# Reading a minibinder interface on an esterase

A tryptophan sits on a strand of this target, an esterase from Actinomycetes, with a helix and several loops making up the rest of the site. The binder is a helical minibinder of 93 residues.

Target sequence: MASDRTHDPLHLDFELPDPDRRFAGVRLWTDAELGHYPPPVDFTREGRVWHLRLETPPIDRLEYQFVARLKDDAGEEYVLDPENERTVGGAFGDKSERVLPGYRRPHWLEHEPVAAQRHDYALETDAGPVELQVWSPEVLAADEEAPLLLAHDGPEFDELAGLTRAVGVAIAHRRLAPTRVALLRPGPRDERYAANDDYAAALATQVVPEIAAAHPTSGSPVLLGASLGGLAALHAHWRHPGTFGGLFLASASFFTPKLDPQEANFSRFAQVTDFVREVAETREDAAAVRELPPVAIVCGTAEENLANNMAMRQVLTAWRPPTWHTVRDGHCYTTWRDLLDPTLVDLLARAAP

Starting binder sequence: SEKIDELKEKIREIINNDDLDNDEKLEKIFEAMKELFDEFIDEGMSEEELEEVKEEILYFLYQVLIDEDLPEMLKKLQYKFEKYVWRKLRSRR

Structure prediction before any mutation:
């Protein structure tokens, strides 16, 4: 408590004890942009403790790990901050979490998940097998017609961002009519989500109809995706207008050569940038433009995709302005969790017949 | 508004000033953005209104700097202005 009285809120301090001097170097790993190139993430050793002091970035929450390089080129260890008990889940394991002043946790995380049925499917499509799970709130009878939310990276969105919990709580609080959620497994993710025409066709002409046959669906489904999965969601609409009644696009990989040269080594960069250019050059009389459904673009303010998402916002605004919401966070599922309510809930309500 | 239109004109003048290098342009644009934001702070705008002003200024900045093929300046200004606004709003809480 005495140190809190001398605390400098403009800086963050990190320590990693190394009593056996096992490490040749330590650096901070975070999804958040720190505004410096190269980022100032290298710790300095004083005796048997590694230290890092950062200027506090303009974020409300920091997810991080320490990466400790072992001596003699023996590899690296990814470790949690031993002086911080707060953690969050990640795709490759837990990360440390610092909550900064002004952060407000989504209220729906305080509520119990609603009762629901889960049904697993493995669908054969012209683009290969598509595995998915349909979450159906218990208040819906099995043969009852209802709206559908379809989610790219479905298991990750559910586990790491709480997708079905957010939808279920909104239903329980009568902010949303009972709605089913189809959680799509990505499969070969980079291949499918990088503007892949075969996948878009399989999704629109095989997957969506087979879900609707098994779970009666009212109206056109809303399609959700993050990062490359968000690009894939916009691409699916562009190839199959009329299929989706709304698009929720989170930190989507709207790469351009101008804004994103750091992505040039991604093996499918050209496919992505060609599609993004195609969208920007689409004539207003094209079906994809005339049938553009409500779109929500959401993004963290401390991530590399902010600029390309602002650029896509500008493109779409010429035809149908998207909803735009941000949080002060990086490129991670917790950012997308924090953007679900109200933005996804409002989109689902707007898209319902 | 009229004040935001004045900022837009000032930013375009700075970009078109061939006597300035890109670092000098960046600094002058940042100062102009801060001056406008500070005027709204001094007028007593709520935190929510100030967030909307920030978003409008950044949206304009993206429009201009993408058109001028200055993506590095865009990214630097976005971060600097976000940090400025974040610190100002935190000091009020």
């Amino acid at each position: 408590m005495a140190s809190d009285r001398t605390h400098d809120p403009l800086h963050l301090d990190f320590e990693l004890p190394d009593p056996d001097r096992r490490f040749a170097g330590v650096r901070l790993w975070t999804d958040a942009e720190l505004g410096h190139y190269p980022p100032p993430v290298d710790f300095t050793r004083e005796g048997r403790v590694w230290h890092l002091r950062l200027e506090t970035p303009p974020i409300d929450r920091l997810e991080y790990q320490f990466v400790a390089r072992l001596k003699d080129d023996a590899g690296e260890e990814y470790v949690l901050d031993p002086e911080n008990e707060r953690t969050v889940g990640g795709a490759f394991g837990d990360k440390s979490e610092r909550v900064l002043p002004g952060y407000r946790r989504p209220h729906w995380l305080e509520h119990e998940p609603v009762a629901a049925q889960r049904h697993d499917y493995a669908l054969e499509t012209d683009a290969g097998p598509v595995e998915l799970q349909v979450w159906s709130p218990e208040v819906l009878a099995a043969d009852e017609e209802a709206p559908l939310l379809l989610a790219h990276d479905g298991p990750e969105f559910d586990e790491l961002a709480g997708l079905t919990r957010a939808v279920g709580v909104a239903i329980a609080h009568r902010r949303l009519a009972p709605t089913r959620v189809a959680l799509l497994r990505p499969g070969p993710r980079d291949e499918r989500y990088a503007a892949n025409d075969d996948y878009a066709a399989a999704l629109a002409t095989q997957v969506v109809p087979e879900i609707a046959a098994a779970h009666p669906t009212s109206g056109s489904p809303v399609l959700l995706g993050a990062s490359l999965g968000g690009l894939a969601a916009l691409h699916a609409h562009w190839r199959h207008p009329g299929t989706f009644g709304g698009l929720f696009l989170a930190s989507a990989s709207f790469f351009t050569p101008k804004l994103d040269p750091q992505e040039a080594n991604f093996s499918r960069f050209a496919q992505v940038t060609d599609f993004v250019r195609e969208v920007a050059e689409t004539r207003e009389d094209a079906a994809a433009v005339r049938e553009l459904p409500p779109v929500a673009i959401v993004c963290g303010t401390a991530e590399e995709n902010l600029a390309n998402n602002m650029a896509m916002r500008q493109v779409l605004t010429a035809w149908r302005p998207p909803t735009w919401h941000t949080v002060r966070d990086g490129h991670c599922y917790t950012t997308w969790r924090d953007l679900l309510d109200p933005t996804l809930v409002d989109l689902l309500a707007r898209a319902a017949p | 508004s009229e004040k935001i239109d004045e900022l837009k004109e000032k930013i375009r003048e700075i970009i078109n000033n061939d006597d300035l290098d890109n670092d000098e342009k960046l600094e002058k644009i940042f100062e102009a953005m801060k001056e406008l934001f500070d005027e709204f702070i001094d007028e007593g705008m709520s935190e929510e209104e100030l967030e909307e002003v920030k978003e409008e200024i950044l949206y304009f900045l993206y429009q201009v700097l993408i058109d001028e093929d200055l993506p590095e300046m865009l990214k630097k200004l976005q971060y600097k202005f976000e940090k400025y606004v974040w610190r100002k709003l935190r000091s009020r809480r």

Every structure and effect described here is computed, with each outcome resting on how a predicted interface is rated and none on measurement.

The binder's helix 3 lies along the target's Met310, Arg313 and Gln314 and reaches that tryptophan, Trp324. Helix 4 crosses the target's loops around Leu259, Thr301 and Pro58. Each round makes replacements in the parent, the best design so far, and is judged against it.

## Helix 3 and the loops beside it

What happens with glutamine in place of the binder's Glu51, arginine in place of its Glu55 and histidine in place of Tyr62? The result is a large predicted loss. In the parent, Glu51 forms a salt bridge with the target's Arg328, Glu55 hydrogen-bonds to Trp324 and Thr326, and Tyr62 rests on Met310. The binder now sits differently, and none of the new side chains keeps a steady contact. Removing negative charge and adding positive charge near Arg328 may be unfavorable, but the replacements cannot be judged separately.

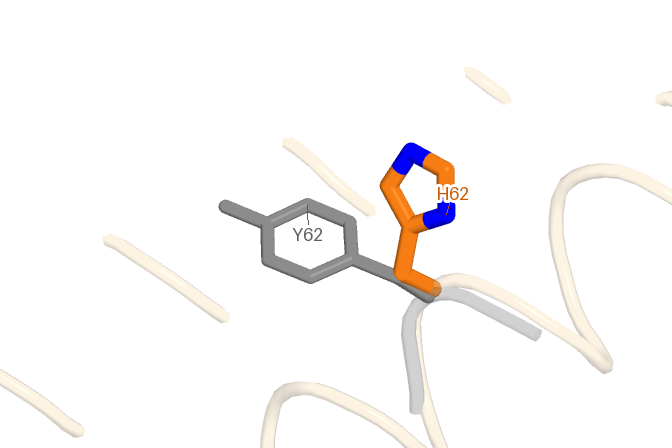
Histidine in place of Tyr62, with the old binder laid onto the new pose, in the close-up colours of gray for old, orange for new and blue for target residues, none of which is near enough to draw here. In every panel, a dashed line is a polar contact in that particular model; the text follows the consensus of the predictions, so the two can differ.

What about asparagine in place of the binder's Glu51, with phenylalanine in place of Trp86? Predicted affinity decreases. Neutral, shorter Asn51 gives up the salt bridge to the target's Arg328. Phe86 still lies against the target's Pro58, Ile59 and Arg328, but loses Thr56 and the hydrogen bonds that tryptophan makes to Asp60 and the Ile59 backbone. The binder's Glu82 also slips off Thr301. Either replacement could be responsible.

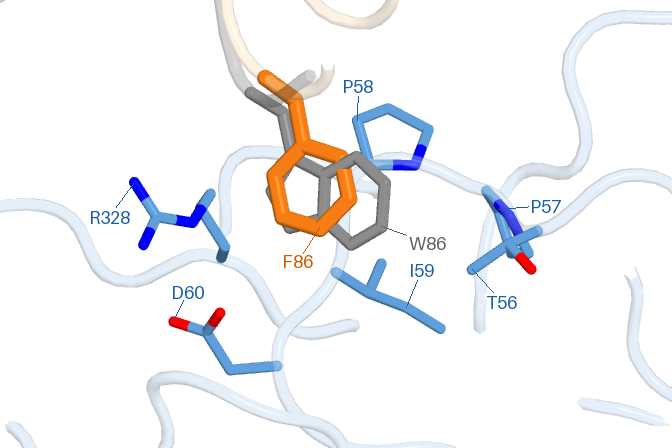
Phenylalanine in place of Trp86, beside the target's Thr56, Pro57, Pro58, Ile59, Asp60 and Arg328.

Can the binder take threonine in place of Tyr59, valine in place of Ile66 and phenylalanine in place of Glu82? This is predicted to be very harmful. The parent's Tyr59 lies against the target's Arg313 and Gln314, Ile66 grazes Lys258, and Glu82 sits against Pro58 and Thr301. The variant cannot be placed reliably, so there are no new contacts to interpret.

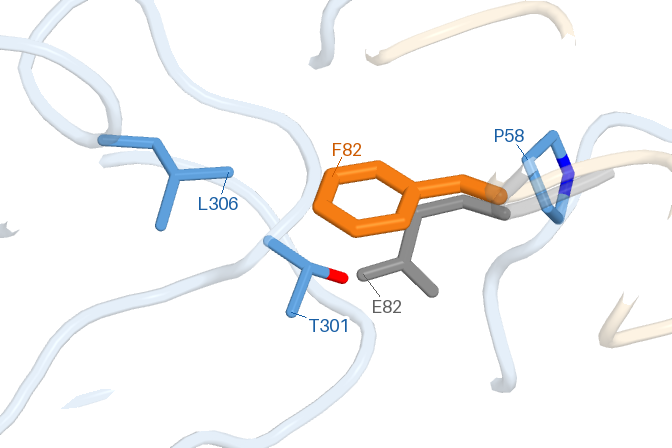
Phenylalanine in place of Glu82, with the target's Pro58, Thr301 and Leu306.

How does the binder fare with phenylalanine in place of Tyr59, arginine in place of Tyr62 and glutamine in place of Arg93? Predicted affinity decreases sharply, and again the binder's position is uncertain. Phe59 removes only a hydroxyl, and Gln93 removes a positive charge from near the target's Arg328. Arg62 puts a charge where a ring covered the target's Met310, which makes it the likeliest cause on chemical grounds alone.

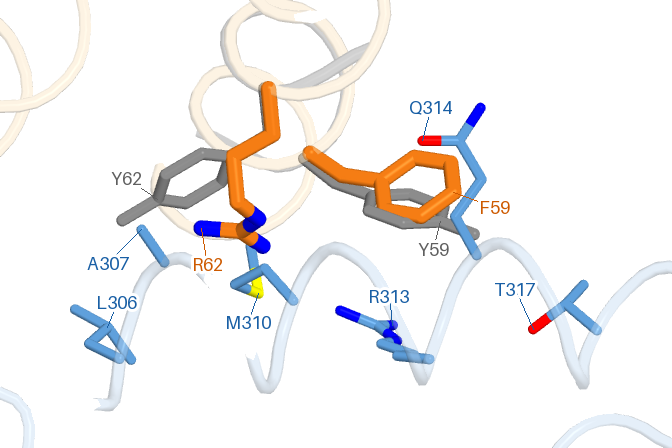
Phenylalanine in place of Tyr59 and arginine in place of Tyr62, laid onto the earlier pose near the target's Leu306, Ala307, Met310, Arg313, Gln314 and Thr317.

## Around Pro58, Thr301 and Trp324

What follows from glutamine in place of the binder's Glu82 and leucine in place of Lys83? A predicted gain follows, and this design becomes the parent. Both positions keep touching the target's Pro58, but Gln82 now hydrogen-bonds to Thr301, including its backbone. An amide can donate hydrogen bonds where a carboxylate cannot, and leucine suits a nonpolar proline ring. Lys83's salt bridge to the target's Glu55 passes to the binder's Arg87. The pair comes out ahead even though the binder's Gln63 and Gln78 loosen and Trp86 loses its bond to Asp60.

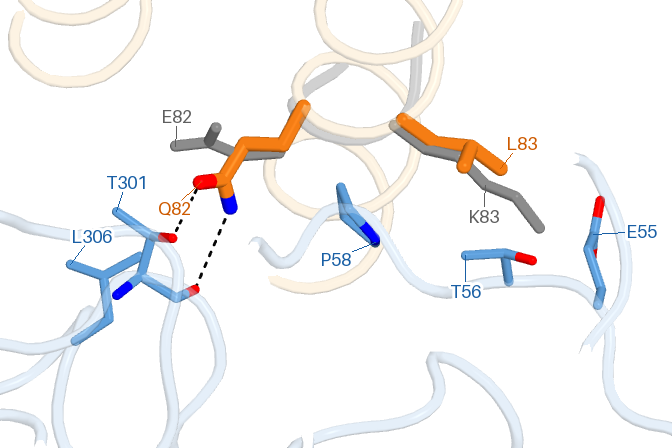
Glutamine in place of Glu82 and leucine in place of Lys83, facing the target's Glu55, Thr56, Pro58, Thr301 and Leu306.

Does it matter if the binder has threonine in place of Glu55 and tyrosine in place of Arg87? The pair is predicted to be harmless, with no real gain, so the parent stays. Thr55 leans against the target's Trp324 without the former hydrogen bonds to it and Thr326. Tyr87 keeps the target's Leu10 but gives up the salt bridge, while the binder's Trp86 loses Ile59 and Arg328. These polar links seem dispensable, unless something else offsets their loss.

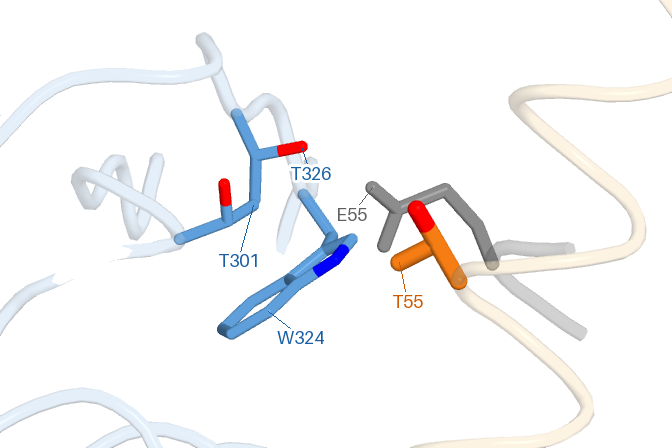
Threonine in place of the binder's Glu55, near the target's Thr301, Trp324 and Thr326.

What if helix 3 carries alanine in place of Glu55, phenylalanine in place of Leu58 and histidine in place of Gln63? The predicted loss is large. Phe58 settles against the target's Met310 and His63 hydrogen-bonds to Gln314, where the old residues made only glancing contact. Yet Ala55 no longer holds the target's strands, the binder's Tyr62 loses Met310, and Tyr59 loses Arg313. The new ring may take Met310 at its neighbor's expense.

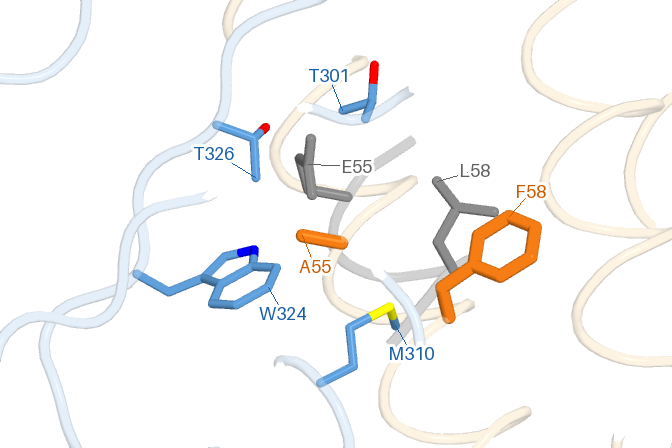
Alanine in place of the binder's Glu55 and phenylalanine in place of Leu58, with the target's Thr301, Met310, Trp324 and Thr326.

And on helix 4, what comes of alanine in place of Gln78, histidine in place of Gln82 and alanine in place of Leu83? Predicted affinity decreases steeply. Ala78 loses a light touch on the target's Leu306, Ala307 and Met310. His82 meets Pro58 and Thr301 without glutamine's hydrogen bonds, and Ala83 offers Pro58 less surface than leucine. The binder's Glu55 also loses its bond to Thr326. Thinner packing and missing hydrogen bonds may both contribute.

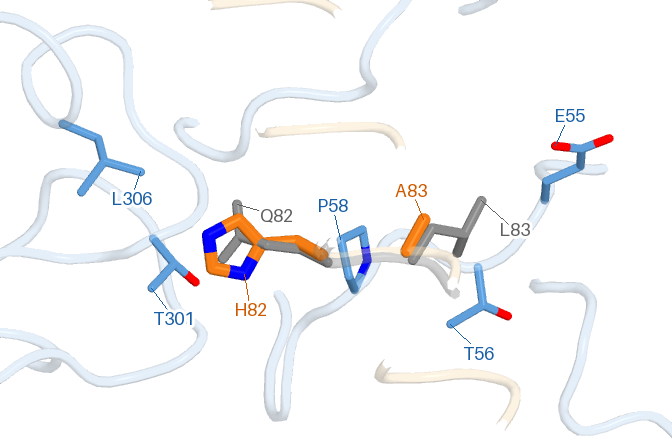
Histidine in place of Gln82 and alanine in place of Leu83, beside the target's Glu55, Thr56, Pro58, Thr301 and Leu306.

## The ends of helix 4 and neighboring positions

What is the effect of glutamate in place of the binder's Pro71 and phenylalanine in place of Leu89? They are predicted to be harmful. Glu71 keeps proline's contact with the target's Lys258 and adds a salt bridge, and the binder's Ile66 backbone bonds to that lysine too. Phe89, like leucine, only brushes the target's Arg328, which Trp86 now leaves. The contacts do not readily explain the loss, though proline may help shape the start of the helix.

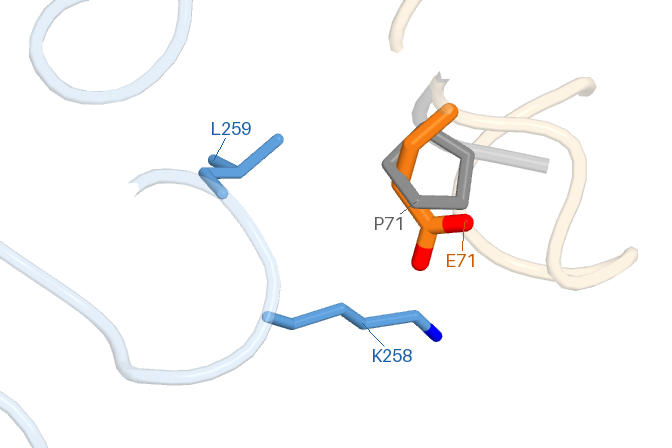
Glutamate in place of Pro71, by the target's Lys258 and Leu259.

Where does the binder stand with phenylalanine in place of Tyr59, phenylalanine in place of Trp86 and alanine in place of Arg90? Predicted affinity increases, and all three are carried forward. Phe59 keeps the target's Arg313 and Gln314 and adds Met310, a good partner for a nonpolar ring. Phe86 sits against Pro58, Ile59 and Arg328, giving up Thr56 and the backbone hydrogen bond. Ala90 lets go of the target's Pro101. Both phenylalanines appeared earlier in predicted losses, which shows why a grouped result cannot condemn each member.

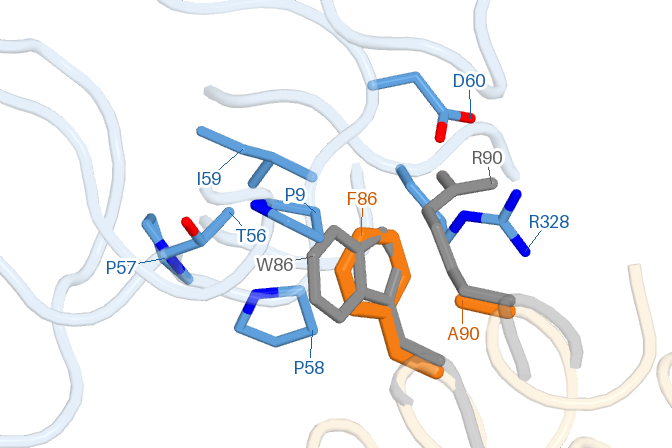
Phenylalanine in place of Trp86 and alanine in place of Arg90, with the target's Pro9, Thr56 through Asp60, and Arg328.

How about phenylalanine in place of the binder's Gln82 and lysine in place of Arg87? Together they bring a large predicted loss. Lys87 preserves the salt bridge to the target's Glu55. Phe82 touches Pro58, Thr301 and Leu306 but cannot hydrogen-bond to the Thr301 backbone, and the binder's Phe86 shifts from Ile59 and Arg328 toward Thr56. Every variant with a ring at position 82 has fared poorly, suggesting that this spot suits a slimmer polar chain.

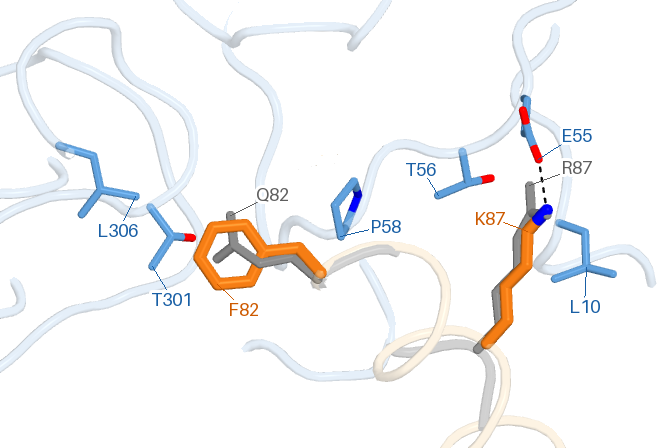
Phenylalanine in place of Gln82 and lysine in place of Arg87, near the target's Leu10, Glu55, Thr56, Pro58, Thr301 and Leu306.

## The surfaces around Met310 and Arg328

What does helix 3 make of phenylalanine in place of Glu55 and phenylalanine in place of Tyr62? The pair is predicted to be helpful and enters the parent. Phe55 trades hydrogen bonds for packing across the target's Thr301, Leu306, Met310, Trp324 and Thr326. Phe62 keeps Met310 and Ala311, leaves Gln314 and reaches Leu259 and Ala307. The binder's Phe59 also gains Trp324, Gln78 meets Leu306, and Glu47 pairs with Arg328. Covering this largely nonpolar surface plausibly accounts for the gain.

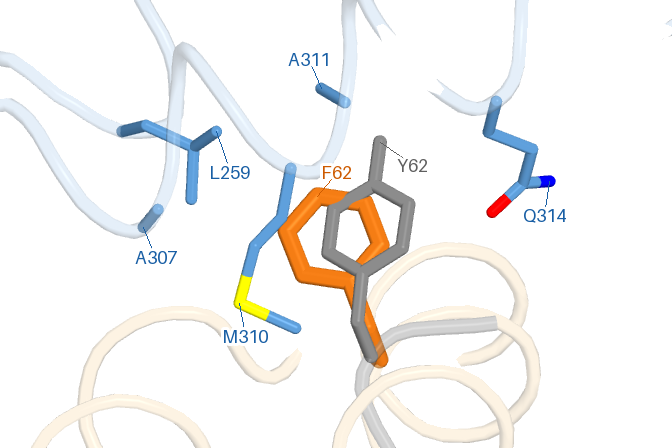
Phenylalanine in place of Tyr62, among the target's Leu259, Ala307, Met310, Ala311 and Gln314.

What changes with methionine in place of the binder's Phe55 and alanine in place of Leu74? Predicted affinity is about the same, and the parent is kept. Met55 retains only the target's Thr301, and Ala74 loses a faint contact with Leu259. The binder's Glu47 loses its bridge to Arg328, but Glu56 forms one with Arg313 and Gln82 adds a bond to Thr301. These may compensate, or the broad reach of Phe55 may matter less than it appears.

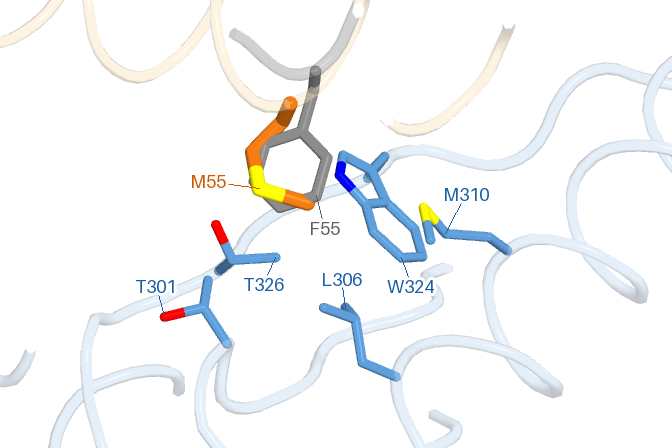
Methionine in place of Phe55, with the target's Thr301, Leu306, Met310, Trp324 and Thr326.

What results from histidine in place of the binder's Phe86 and alanine in place of Leu89? They are predicted to be harmless but no better, leaving the parent unchanged. His86 stays against the target's Pro58 and exchanges packing with Ile59 and Arg328 for hydrogen bonds to the Ile59 backbone and Asp60. Ala89 drops a marginal contact with Arg328. This loop apparently accepts either a polar or a nonpolar ring.

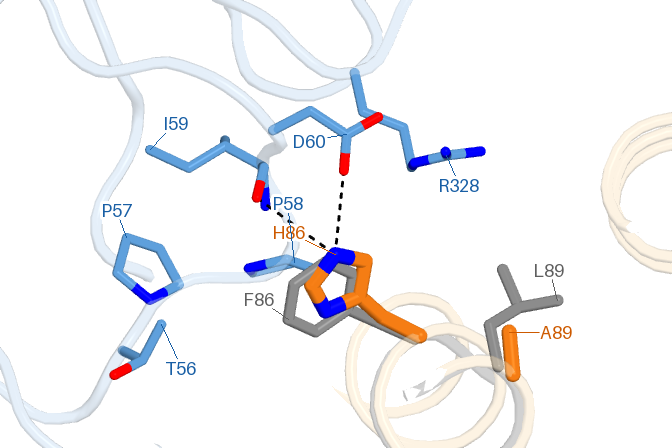
Histidine in place of Phe86 and alanine in place of Leu89, beside the target's Thr56 through Asp60 and Arg328.

## What the target wants

The best design carries Phe55, Phe59, Phe62, Gln82, Leu83, Phe86 and Ala90. Its predicted affinity is far above that of the start, and its interface is modelled with confidence.

Final binder sequence: SEKIDELKEKIREIINNDDLDNDEKLEKIFEAMKELFDEFIDEGMSEEELEEVKFEILFFLFQVLIDEDLPEMLKKLQYKFQLYVFRKLASRR

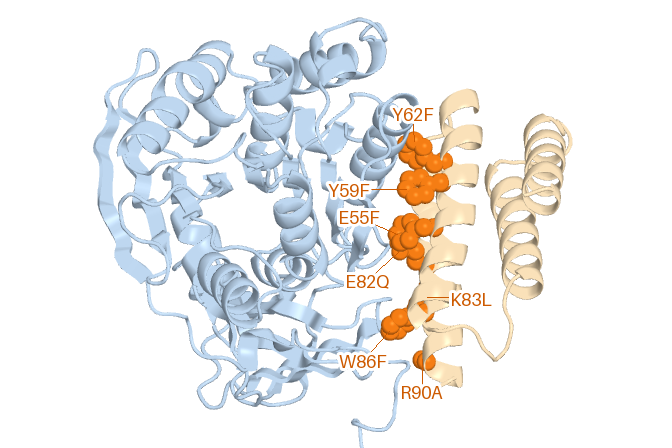
The final complex, with the target pale blue, the binder pale orange and side chains that differ from the start as orange spheres.

On binder helix 3, the predictions favor nonpolar rings at 59 and 62 over the target's Met310, with phenylalanine or methionine at 55. On helix 4, they favor glutamine at 82 for the target's Thr301 backbone, leucine at 83 against Pro58, and a ring at 86. The binder's Lys75 and Tyr79, never varied, hold the target's Leu259 and Leu34 loops. At the edges, its Glu47 and Glu51 pair with Arg328, Asp69 with Lys258, and Arg87 with the target's Glu55.

The predictions argue against rings at binder position 82, histidine or arginine at 62, arginine or alanine at 55, extra bulk at 58, and giving up Glu51 or Pro71. Each of these warnings comes from grouped replacements, so none is established alone.